# Reshaping a helical minibinder against an N-acetyltransferase domain-containing protein

Our starting design was a helical minibinder of 78 residues, lying with its second, third and fourth helices against a patch of strands, loops and helices on the target. That target was an N-acetyltransferase domain-containing protein, possibly just one domain of it. All structures here were computed, so every effect on binding is a prediction, not a measurement.

Target sequence: MRMDRPLIAPRLQLLPVSLRVANGFVQDHHRHHRPVQGAKFALAVAPRGSDCICGVAIVGRPVARHLDDGWTLEVTRLCTDGAPNACSKLYGAAWKAAKALGYTRLITYTLPEEGGASLRAAGWRLVGTRGGGAWSRPSRPRADTPDHLRGPKCLWQASGGVDKGKRLGAD

Starting binder: MSFEDMSEEEKKKKIQEFLELAEKKGIKDIKKLLKDFIEMINSGESEKFQKKYGKDVGRKLFDLYQLTPEVLERLMKQ

This is the structural model for those sequences.
């Protein structure tokens, strides 16, 4: 134990990064995710005093066309190497950056088994479950639905976000 | 089209357009602007940055960061 030093979790810093850098990180750490083709911005976290990125978030237009209203962004990828607090820091920073750019709502989807602890730590709220309609009705499965989209997903929204077109009814 | 796919001429044009915007706004110290931008991202408080530089400068900086770290290095050498 005398050779052991306490494991100190370094403080994380946020950096804007290019989509190419962010996609490279995602490919290295989540081989099942396709590269994102476009983004409004991407953020990285790195330990202070380190050149090594330990997580990224990619933020772009919502994938679901009915959500792409000009006021809403989506965290389409969030990936870390397991550094403590990196996910919650990225989710929090993504919302603050989206607000700074003039967007009023930021969303993301998770698989149900992912739990959402980092999202709750960043102050996001669970909106509900989306998808799984074809799965819940096997007599009419949608053959064009990719396997990874057939199950339900949890829709999350950053707290304080509003649907611009439904602002009067948001409360 | 990503910044990495742009020709050197297109990259120079994007940087020059940003520098012209900065000059129109009276921003003379690009290194301080970029430092203030990184501090805004880390603090999560955009109000001070927007009052100092305007909302459009932050948006343009995010657009440039999406393009490449190379653009940032060129701006720092101004």
């Amino acid at each position: 134990m005398r050779m052991d030093r306490p494991l100190i979790a370094p403080r994380l810093q946020l950096l804007p990064v290019s989509l190419r850098v962010a996609n490279g990180f995602v490919q290295d750490h989540h081989r099942h995710h396709r590269p994102v083709q476009g983004a409004k911005f991407a953020l990285a976290v790195a330990p202070r005093g380190s050149d090594c990125i330990c997580g990224v978030a990619i933020v772009g237009r919502p994938v679901a066309r009915h959500l792409d209203d000009g006021w809403t962004l989506e965290v389409t990828r969030l990936c870390t190497d397991g550094a403590p607090n990196a996910c919650s820091k990225l989710y929090g920073a993504a919302w603050k950056a989206a607000k700074a750019l003039g967007y009023t709502r930021l969303i993301t989807y998770t698989l149900p088994e992912e739990g959402g602890a980092s999202l709750r730590a960043a102050g996001w709220r669970l909106v509900g479950t989306r998808g799984g309609g074809a799965w819940s009705r096997p007599s009419r499965p949608r053959a064009d639905t990719p396997d990874h989209l057939r199950g339900p997903k949890c829709l999350w929204q950053a707290s304080g976000g509003v649907d611009k077109g439904k602002r009067l009814g948001a409360d | 089209m990503s910044f990495e796919d742009m020709s050197e001429e297109e990259k120079k044009k994007k940087i020059q357009e940003f520098l012209e915007l900065a000059e129109k706004k009276g921003i003379k110290d690009i290194k301080k602007l970029l430092k203030d931008f990184i501090e805004m991202i880390n603090s999560g408080e955009s109000e001070k940055f927007q009052k100092k530089y305007g909302k459009d400068v932050g948006r343009k900086l995010f657009d440039l960061y999406q393009l490449t770290p190379e653009v940032l290095e060129r701006l720092m050498k101004q």

The binder's Phe37, Ile38, Ile41 and Tyr65 gathered around target Pro16, while its Phe62 lay against target Phe41 and Leu101. Binder Asn42, Gln50, Arg59 and Gln66 made hydrogen bonds to the target's backbone, and binder Glu4 formed a salt bridge with target Arg20. Each new design was made from the running best, initially this one, and compared with it.

## Leu33→Val, Arg59→Lys and Gln66→Asn

The first design shortened three binder side chains. Leu33 had no lasting target contact, Arg59 touched target Leu101 and hydrogen-bonded to its backbone, and Gln66 touched target Phe41 while bonding to the backbone of target Val17.

Computed binding went down sharply, and the binder could not be placed reliably. The shorter polar side chains may have fallen short of their partners, though no mutation was isolated.

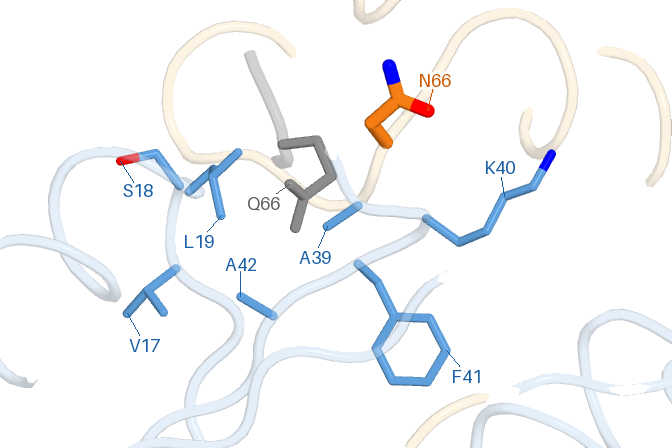
Binder Gln66→Asn near target Val17 and Phe41, with the old side chain gray, the new one orange and target residues blue. In every panel, a dashed line is a polar contact in that particular model; the text goes by what most predictions agree on, which may be fewer bonds.

## Glu4→Ala and Gln50→Asp

Next came the binder's Glu4, paired with target Arg20, and its Gln50, hydrogen-bonded to the backbone of target Ala100.

Together, the mutations were predicted to destabilize the complex severely. No dependable pose emerged. Alanine cannot form a salt bridge, and a charged aspartate side chain cannot donate a hydrogen bond, so either could have contributed.

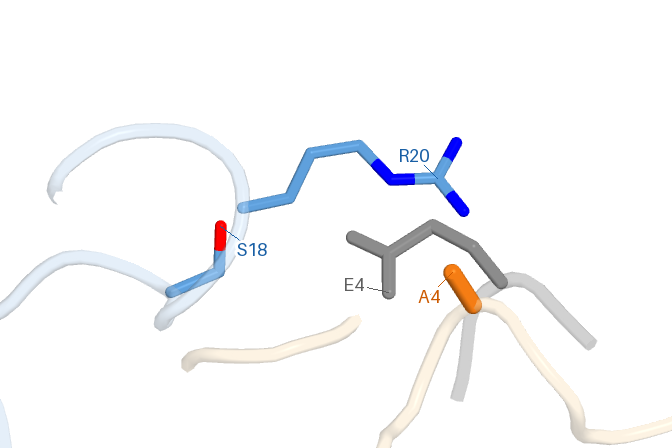
Binder Glu4→Ala beside target Ser18 and Arg20, with the variant laid onto the earlier pose.

## Phe37→Tyr, Ile41→Ala and Ser43→Thr

These mutations all fell in the binder's second helix. Phe37 rested on target Pro16, Ile41 covered target Leu14 and Pro16, and Ser43 grazed target Lys96.

The result was a large predicted loss, with the binder's position left uncertain. Trimming isoleucine to alanine plausibly hollowed out the nonpolar contact, although the other mutations may have shared the blame.

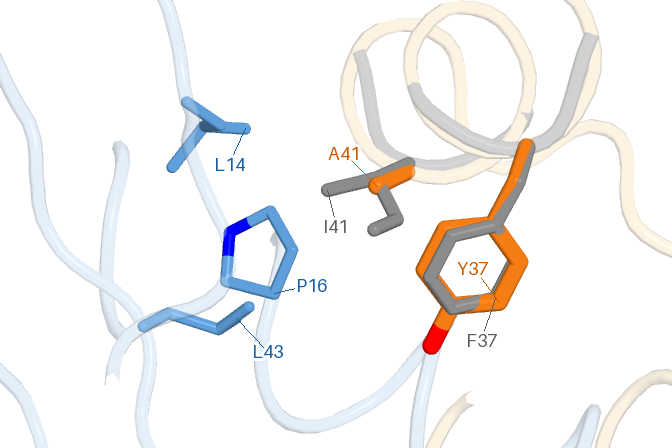
Binder Ile41→Ala and Phe37→Tyr, overlaid on the earlier pose near target Leu14, Pro16 and Leu43.

## Ile38→Phe and Ser46→Leu

Here two binder side chains grew: Ile38, which touched target Pro16, and Ser46, which met target Ala100 from the third helix.

This pair was expected to hurt binding. Phe38 still touched target Pro16, and Leu46 reached target Lys99 and Ala100, but the binder shifted and its Gln50 lost the hydrogen bond to the target's backbone. The added bulk may have pushed it out of register.

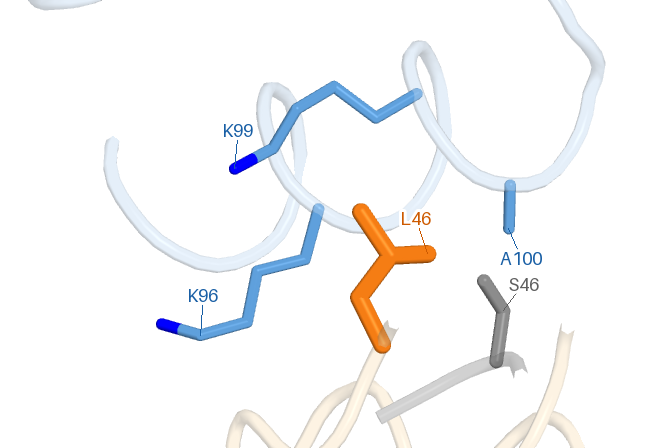
Binder Ser46→Leu beside target Lys96, Lys99 and Ala100.

## Ile41→Val, Gly44→Phe and Tyr65→Phe

The binder's Ile41 and Tyr65 both belonged to the cluster around target Pro16, while Gly44, in a loop, only brushed target Lys96.

Computed binding fell steeply, and no convincing complex remained to inspect. Valine offers less packing surface, and phenylalanine may have strained a turn suited to glycine. The starting design was still the running best.

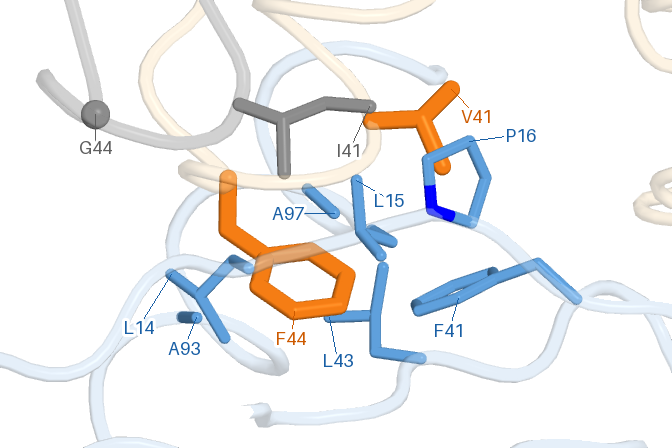
Binder Gly44→Phe and Ile41→Val, placed on the earlier pose near target Leu14, Pro16, Ala93 and Ala97.

## Gln50→Lys and Tyr65→Phe

Tyr65→Phe returned, removing a hydroxyl from the binder's ring on target Pro16. This time it accompanied a lysine in place of Gln50, which bonded to the backbone of target Ala100.

The pair brought a predicted gain and became the running best. Lys50 kept the hydrogen bond and also leaned on target Ala100, while Phe65 stayed on target Pro16. Binder Phe62 and Gln66 picked up contacts with target Pro16 and Ser18, respectively. Snugger packing was a likely reason, but neither mutation could claim the credit alone.

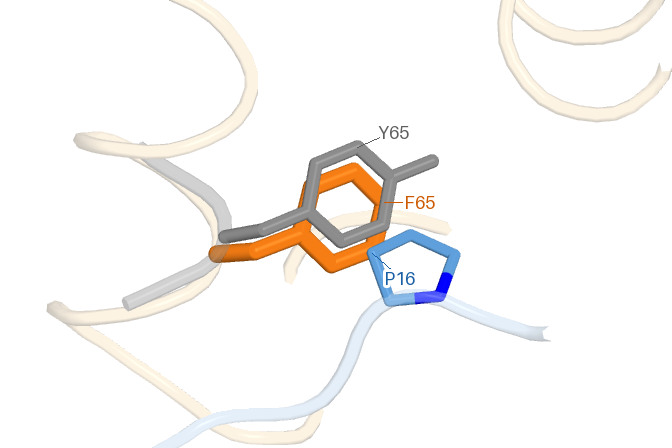
Binder Tyr65→Phe next to target Pro16.

## Gly58→Ile

Gly58, in the binder's fourth helix, had no side chain and no consistent contact with the target.

Isoleucine there was predicted to stabilize the complex, and it was carried forward. It nestled against target Ala100 and Leu101, although binder Gln66 let go of target Ser18. This mutation came alone, so the credit was its own. It probably filled an empty nonpolar space, and replacing glycine may also have steadied the helix.

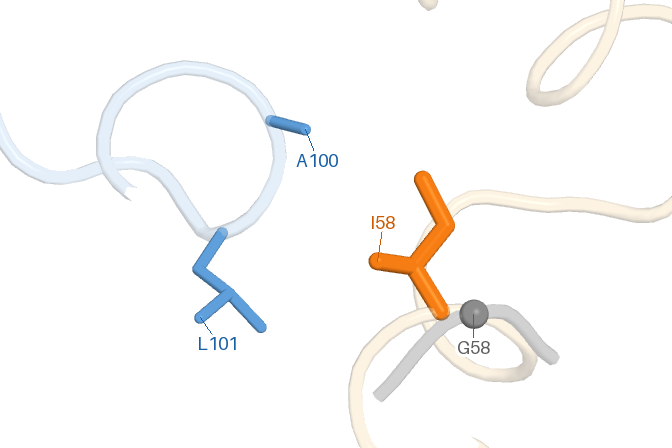
Binder Gly58→Ile beside target Ala100 and Leu101.

## Asn42→Lys

From the binder's second helix, Asn42 lay against Leu14 in a target strand and hydrogen-bonded to its backbone.

This single mutation caused a large predicted loss. Lys42 merely skimmed target Gln13 and Leu14, and the hydrogen bond was gone. A short amide, able to both donate and accept hydrogen bonds, apparently suited this backbone much better than a long, charged chain.

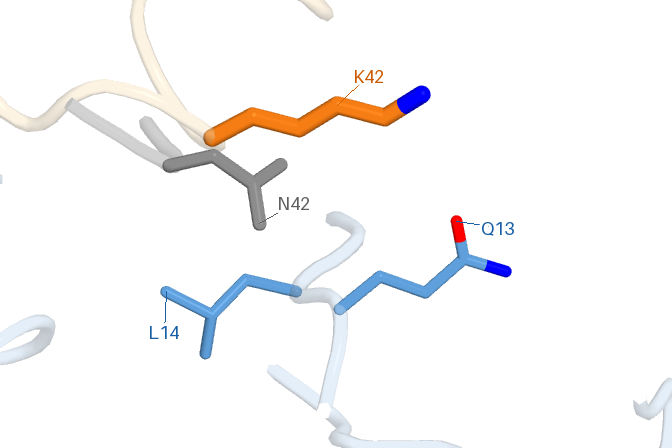
Binder Asn42→Lys near target Gln13 and Leu14.

## Phe3→Val, Asn42→Val and Thr68→Trp

Binder Asn42, the partner of target Leu14, changed again along with two loop residues. Phe3 touched target Leu19, and Thr68 just reached target Arg20.

The combination was expected to hurt binding badly, and it yielded no trustworthy pose. Valine's side chain cannot hydrogen-bond, which offered one explanation, but the loop mutations could also have mattered.

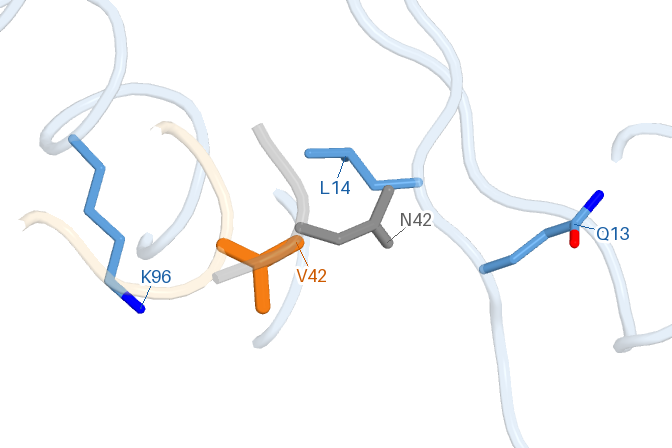
Binder Asn42→Val with target Gln13, Leu14 and Lys96.

## Ile15→Val and Glu45→Asp

These mutations each removed a carbon, from Ile15 in the binder's first helix and Glu45 in a loop. Neither residue held a regular target contact.

Computed binding was essentially unchanged, and the running best stayed as it was. The replacements also kept clear of the target, presumably why they mattered so little.

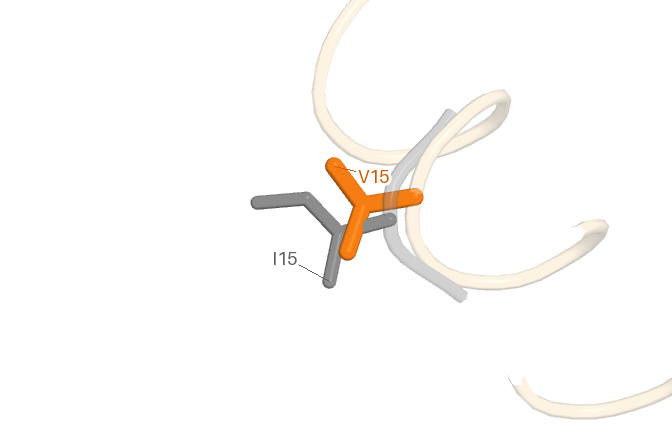
Binder Ile15→Val, with no target residue close enough to draw.

## Phe37→Trp, Asn42→Asp and Gly44→Glu

This design enlarged binder Phe37, which sat on target Pro16. It also put acids in place of Asn42, bonded to target Leu14, and Gly44, at the fringe of target Lys96.

It was predicted to destabilize the complex greatly, and the binder found no well-defined position. Aspartate lacks asparagine's side-chain donor, a possible cause, though crowding by tryptophan or a less flexible loop were candidates too.

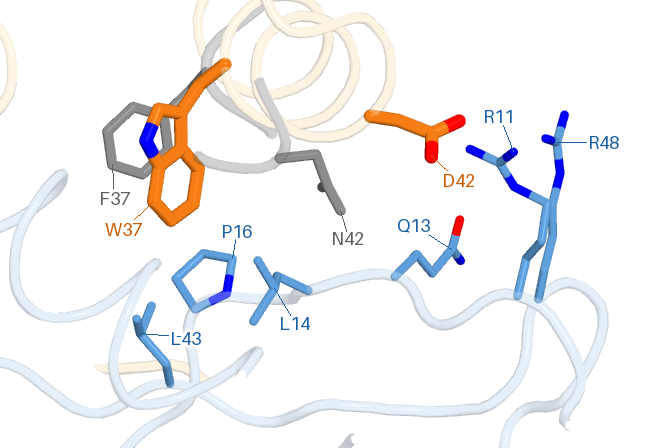
Binder Phe37→Trp and Asn42→Asp, superimposed on the earlier pose near target Gln13, Leu14, Pro16 and Leu43.

## Phe62→Ser and Gln66→Gly

On the binder's fourth helix, Phe62 by now touched target Pro16, Phe41, Ala97 and Leu101, and Gln66 hydrogen-bonded to the backbone of target Leu19.

Computed binding dropped a long way, leaving no credible arrangement. Serine probably could not cover the ring's broad nonpolar footprint, and glycine may have loosened the helix.

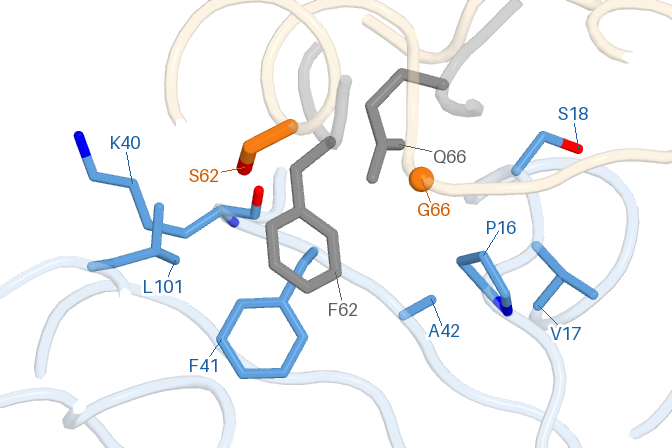
Binder Phe62→Ser and Gln66→Gly, laid onto the earlier pose near target Pro16, Ser18, Phe41 and Leu101.

## Ile15→Val

Ile15→Val then appeared by itself, at a binder position away from the interface.

There was no appreciable predicted gain or loss, and the design was not kept. Val15 remained off the target, and although binder Gln66 regained its contact with target Ser18, that evidently counted for little.

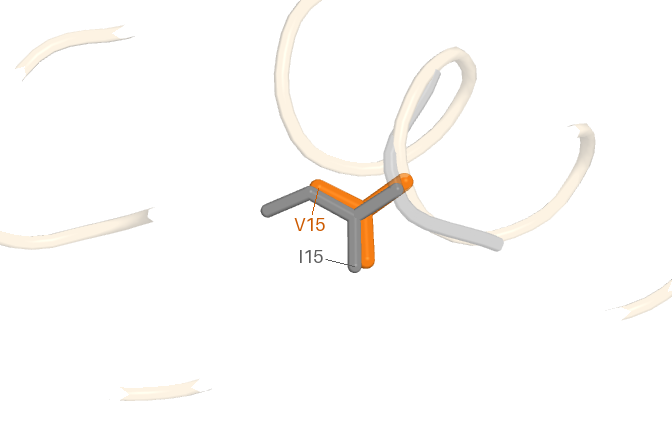
Binder Ile15→Val, with the target too distant to appear.

## Ile41→Val and Ile58→Thr

Two binder isoleucines became smaller: Ile41, over target Leu14 and Pro16, and Ile58, over target Ala100 and Leu101.

Computed binding went down. Val41 kept target Pro16 but lost Leu14, and Thr58 only grazed target Ala100. Both positions had given up nonpolar contact, the likely cause, though their shares could not be separated.

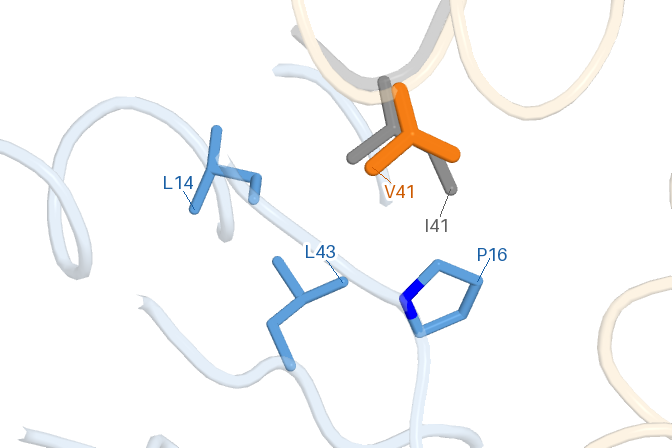
Binder Ile41→Val near target Leu14, Pro16 and Leu43.

## Glu10→Asp

Glu10, in the binder's first helix, had no persistent contact with the target. Aspartate kept its charge on a shorter side chain.

The mutation was expected to hurt binding. Asp10 stayed off the target, yet the pose moved. Binder Ile41 lost target Leu14, binder Phe62 lost target Ala97, and binder Phe65 lost a backbone-to-backbone hydrogen bond with target Ser18. The contacts did not explain how this mutation caused the shift.

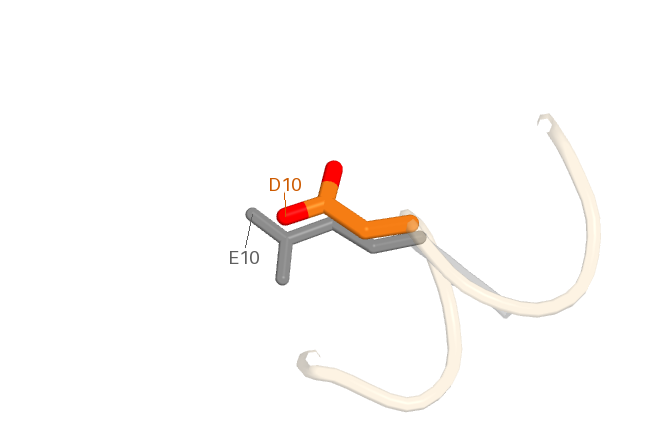
Binder Glu10→Asp, with the old binder laid onto the new pose and no target residue near enough to show.

## Ile15→Val, Glu45→Asp and Thr68→Tyr

The mutations at binder Ile15 and Glu45, both off the interface, returned with a tyrosine replacing Thr68, which lightly touched target Arg20.

This design was predicted to stabilize the complex and became the running best. None of the new residues held a steady target contact, but binder Ile38, Ile41 and Gln66 gained packing against target Pro16, Leu43 and Leu19, respectively. Because the other two mutations had been neutral together, the comparison pointed to Tyr68, at least in their company. Its effect seemed indirect, by a route the contacts did not reveal.

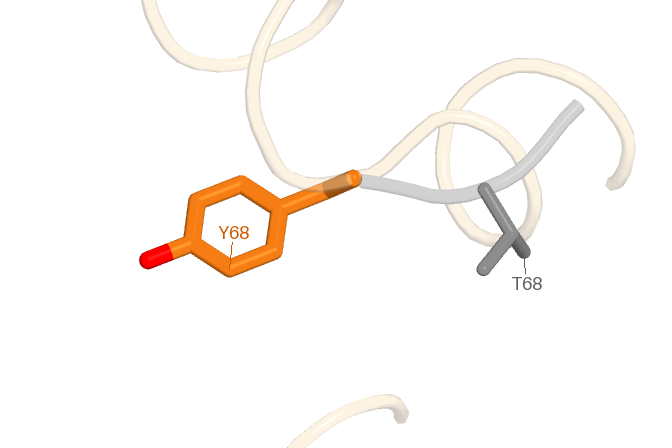
Binder Thr68→Tyr, with the old binder overlaid on the new pose and no target residue within drawing range.

## Ile38→Trp and Phe62→Trp

Tryptophans replaced binder Ile38, on target Pro16, and binder Phe62, on target Phe41, Ala97 and Leu101.

A large predicted loss followed. Trp38 spread across target Leu14, Leu15 and Pro16, and Trp62 met target Lys40, Phe41 and Leu101. But the binder moved: its Ile41 left target Leu43, and its Ser46 and Ile58 left target Ala100. One or both rings were probably too bulky for the existing fit.

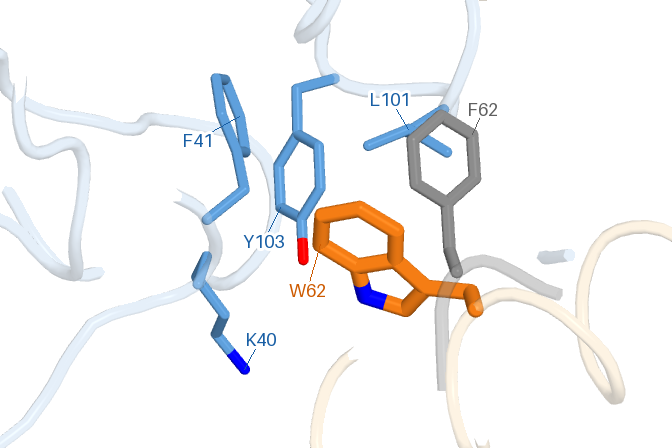
Binder Phe62→Trp near target Lys40, Phe41, Leu101 and Tyr103, with the old binder laid onto the new pose.

## Phe3→Met, Asn42→Ala and Arg59→Pro

At this stage binder Phe3 had no stable target contact, Asn42 still bonded to target Leu14, and Arg59 rested on target Leu101.

Computed binding declined, so the mutations were dropped. Met3 stayed clear of the target, Pro59 still touched target Leu101, and Ala42 scarcely reached target Leu14. Binder Glu4 gained a hydrogen bond to the backbone of target Arg20, but binder Ile41 and Gln66 lost their packing on target Leu43 and Leu19. The missing asparagine bond was a plausible cause, as was proline within a helix.

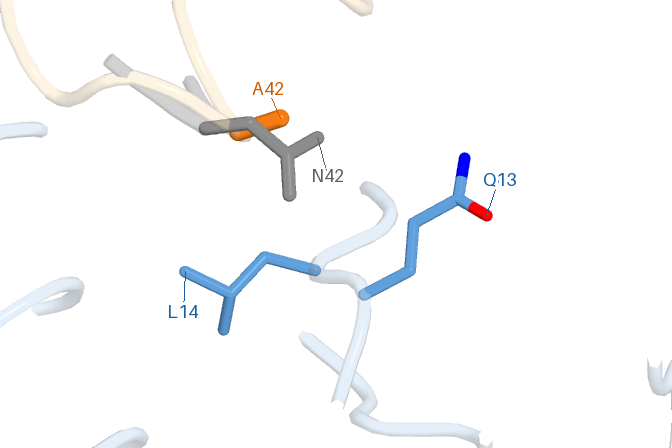
Binder Asn42→Ala beside target Gln13 and Leu14.

## The mutations carried forward

The overall best design carried Ile15→Val, Glu45→Asp, Gln50→Lys, Gly58→Ile, Tyr65→Phe and Thr68→Tyr. It showed a large predicted gain over the start, with a confidently modelled interface.

Its sequence: MSFEDMSEEEKKKKVQEFLELAEKKGIKDIKKLLKDFIEMINSGDSEKFKKKYGKDVIRKLFDLFQLYPEVLERLMKQ

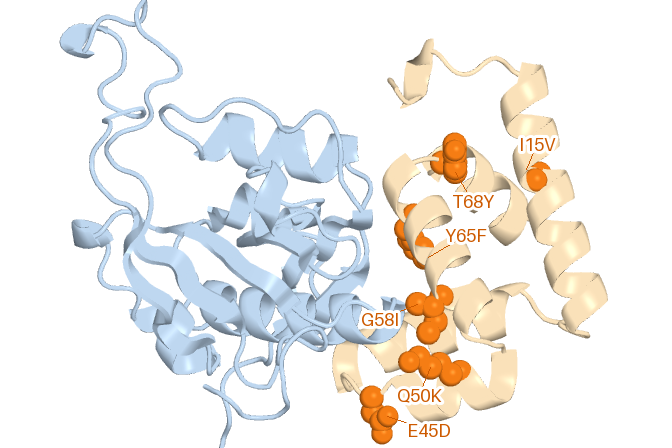
The whole final complex, with the target pale blue, the binder pale orange and side chains that differ from the start as orange spheres.

## What this target wants from a binder

The predictions favored closely fitted nonpolar side chains over two neighboring patches. Around target Leu14, Pro16 and Leu43, the binder supplied phenylalanines at 37 and 65 and isoleucines at 38 and 41. Across target Phe41, Ala97, Ala100 and Leu101, it supplied Phe62 and Ile58, flanked by a small Ser46 and the long chains of Lys50 and Arg59. Giving binder position 58 a hydrophobic side chain was the most clearly isolated predicted gain.

They also favored hydrogen bonds to the target's backbone, most clearly from the short amide of binder Asn42 to target Leu14. Binder Phe65 and Gln66 bonded through their own backbones to target Ser18 and Leu19, and the glutamine also reached the backbone of target Ala39 and Lys40. An acid at binder position 4 complemented target Arg20.

The predictions argued against replacing binder Asn42 and, on evidence from combined mutations, against shrinking binder positions 41, 58 and 62 or crowding 38, 46 and 62. Even mutations with no lasting target contact could move computed binding either way, so the favored designs were those that added packing while leaving the binder seated in place.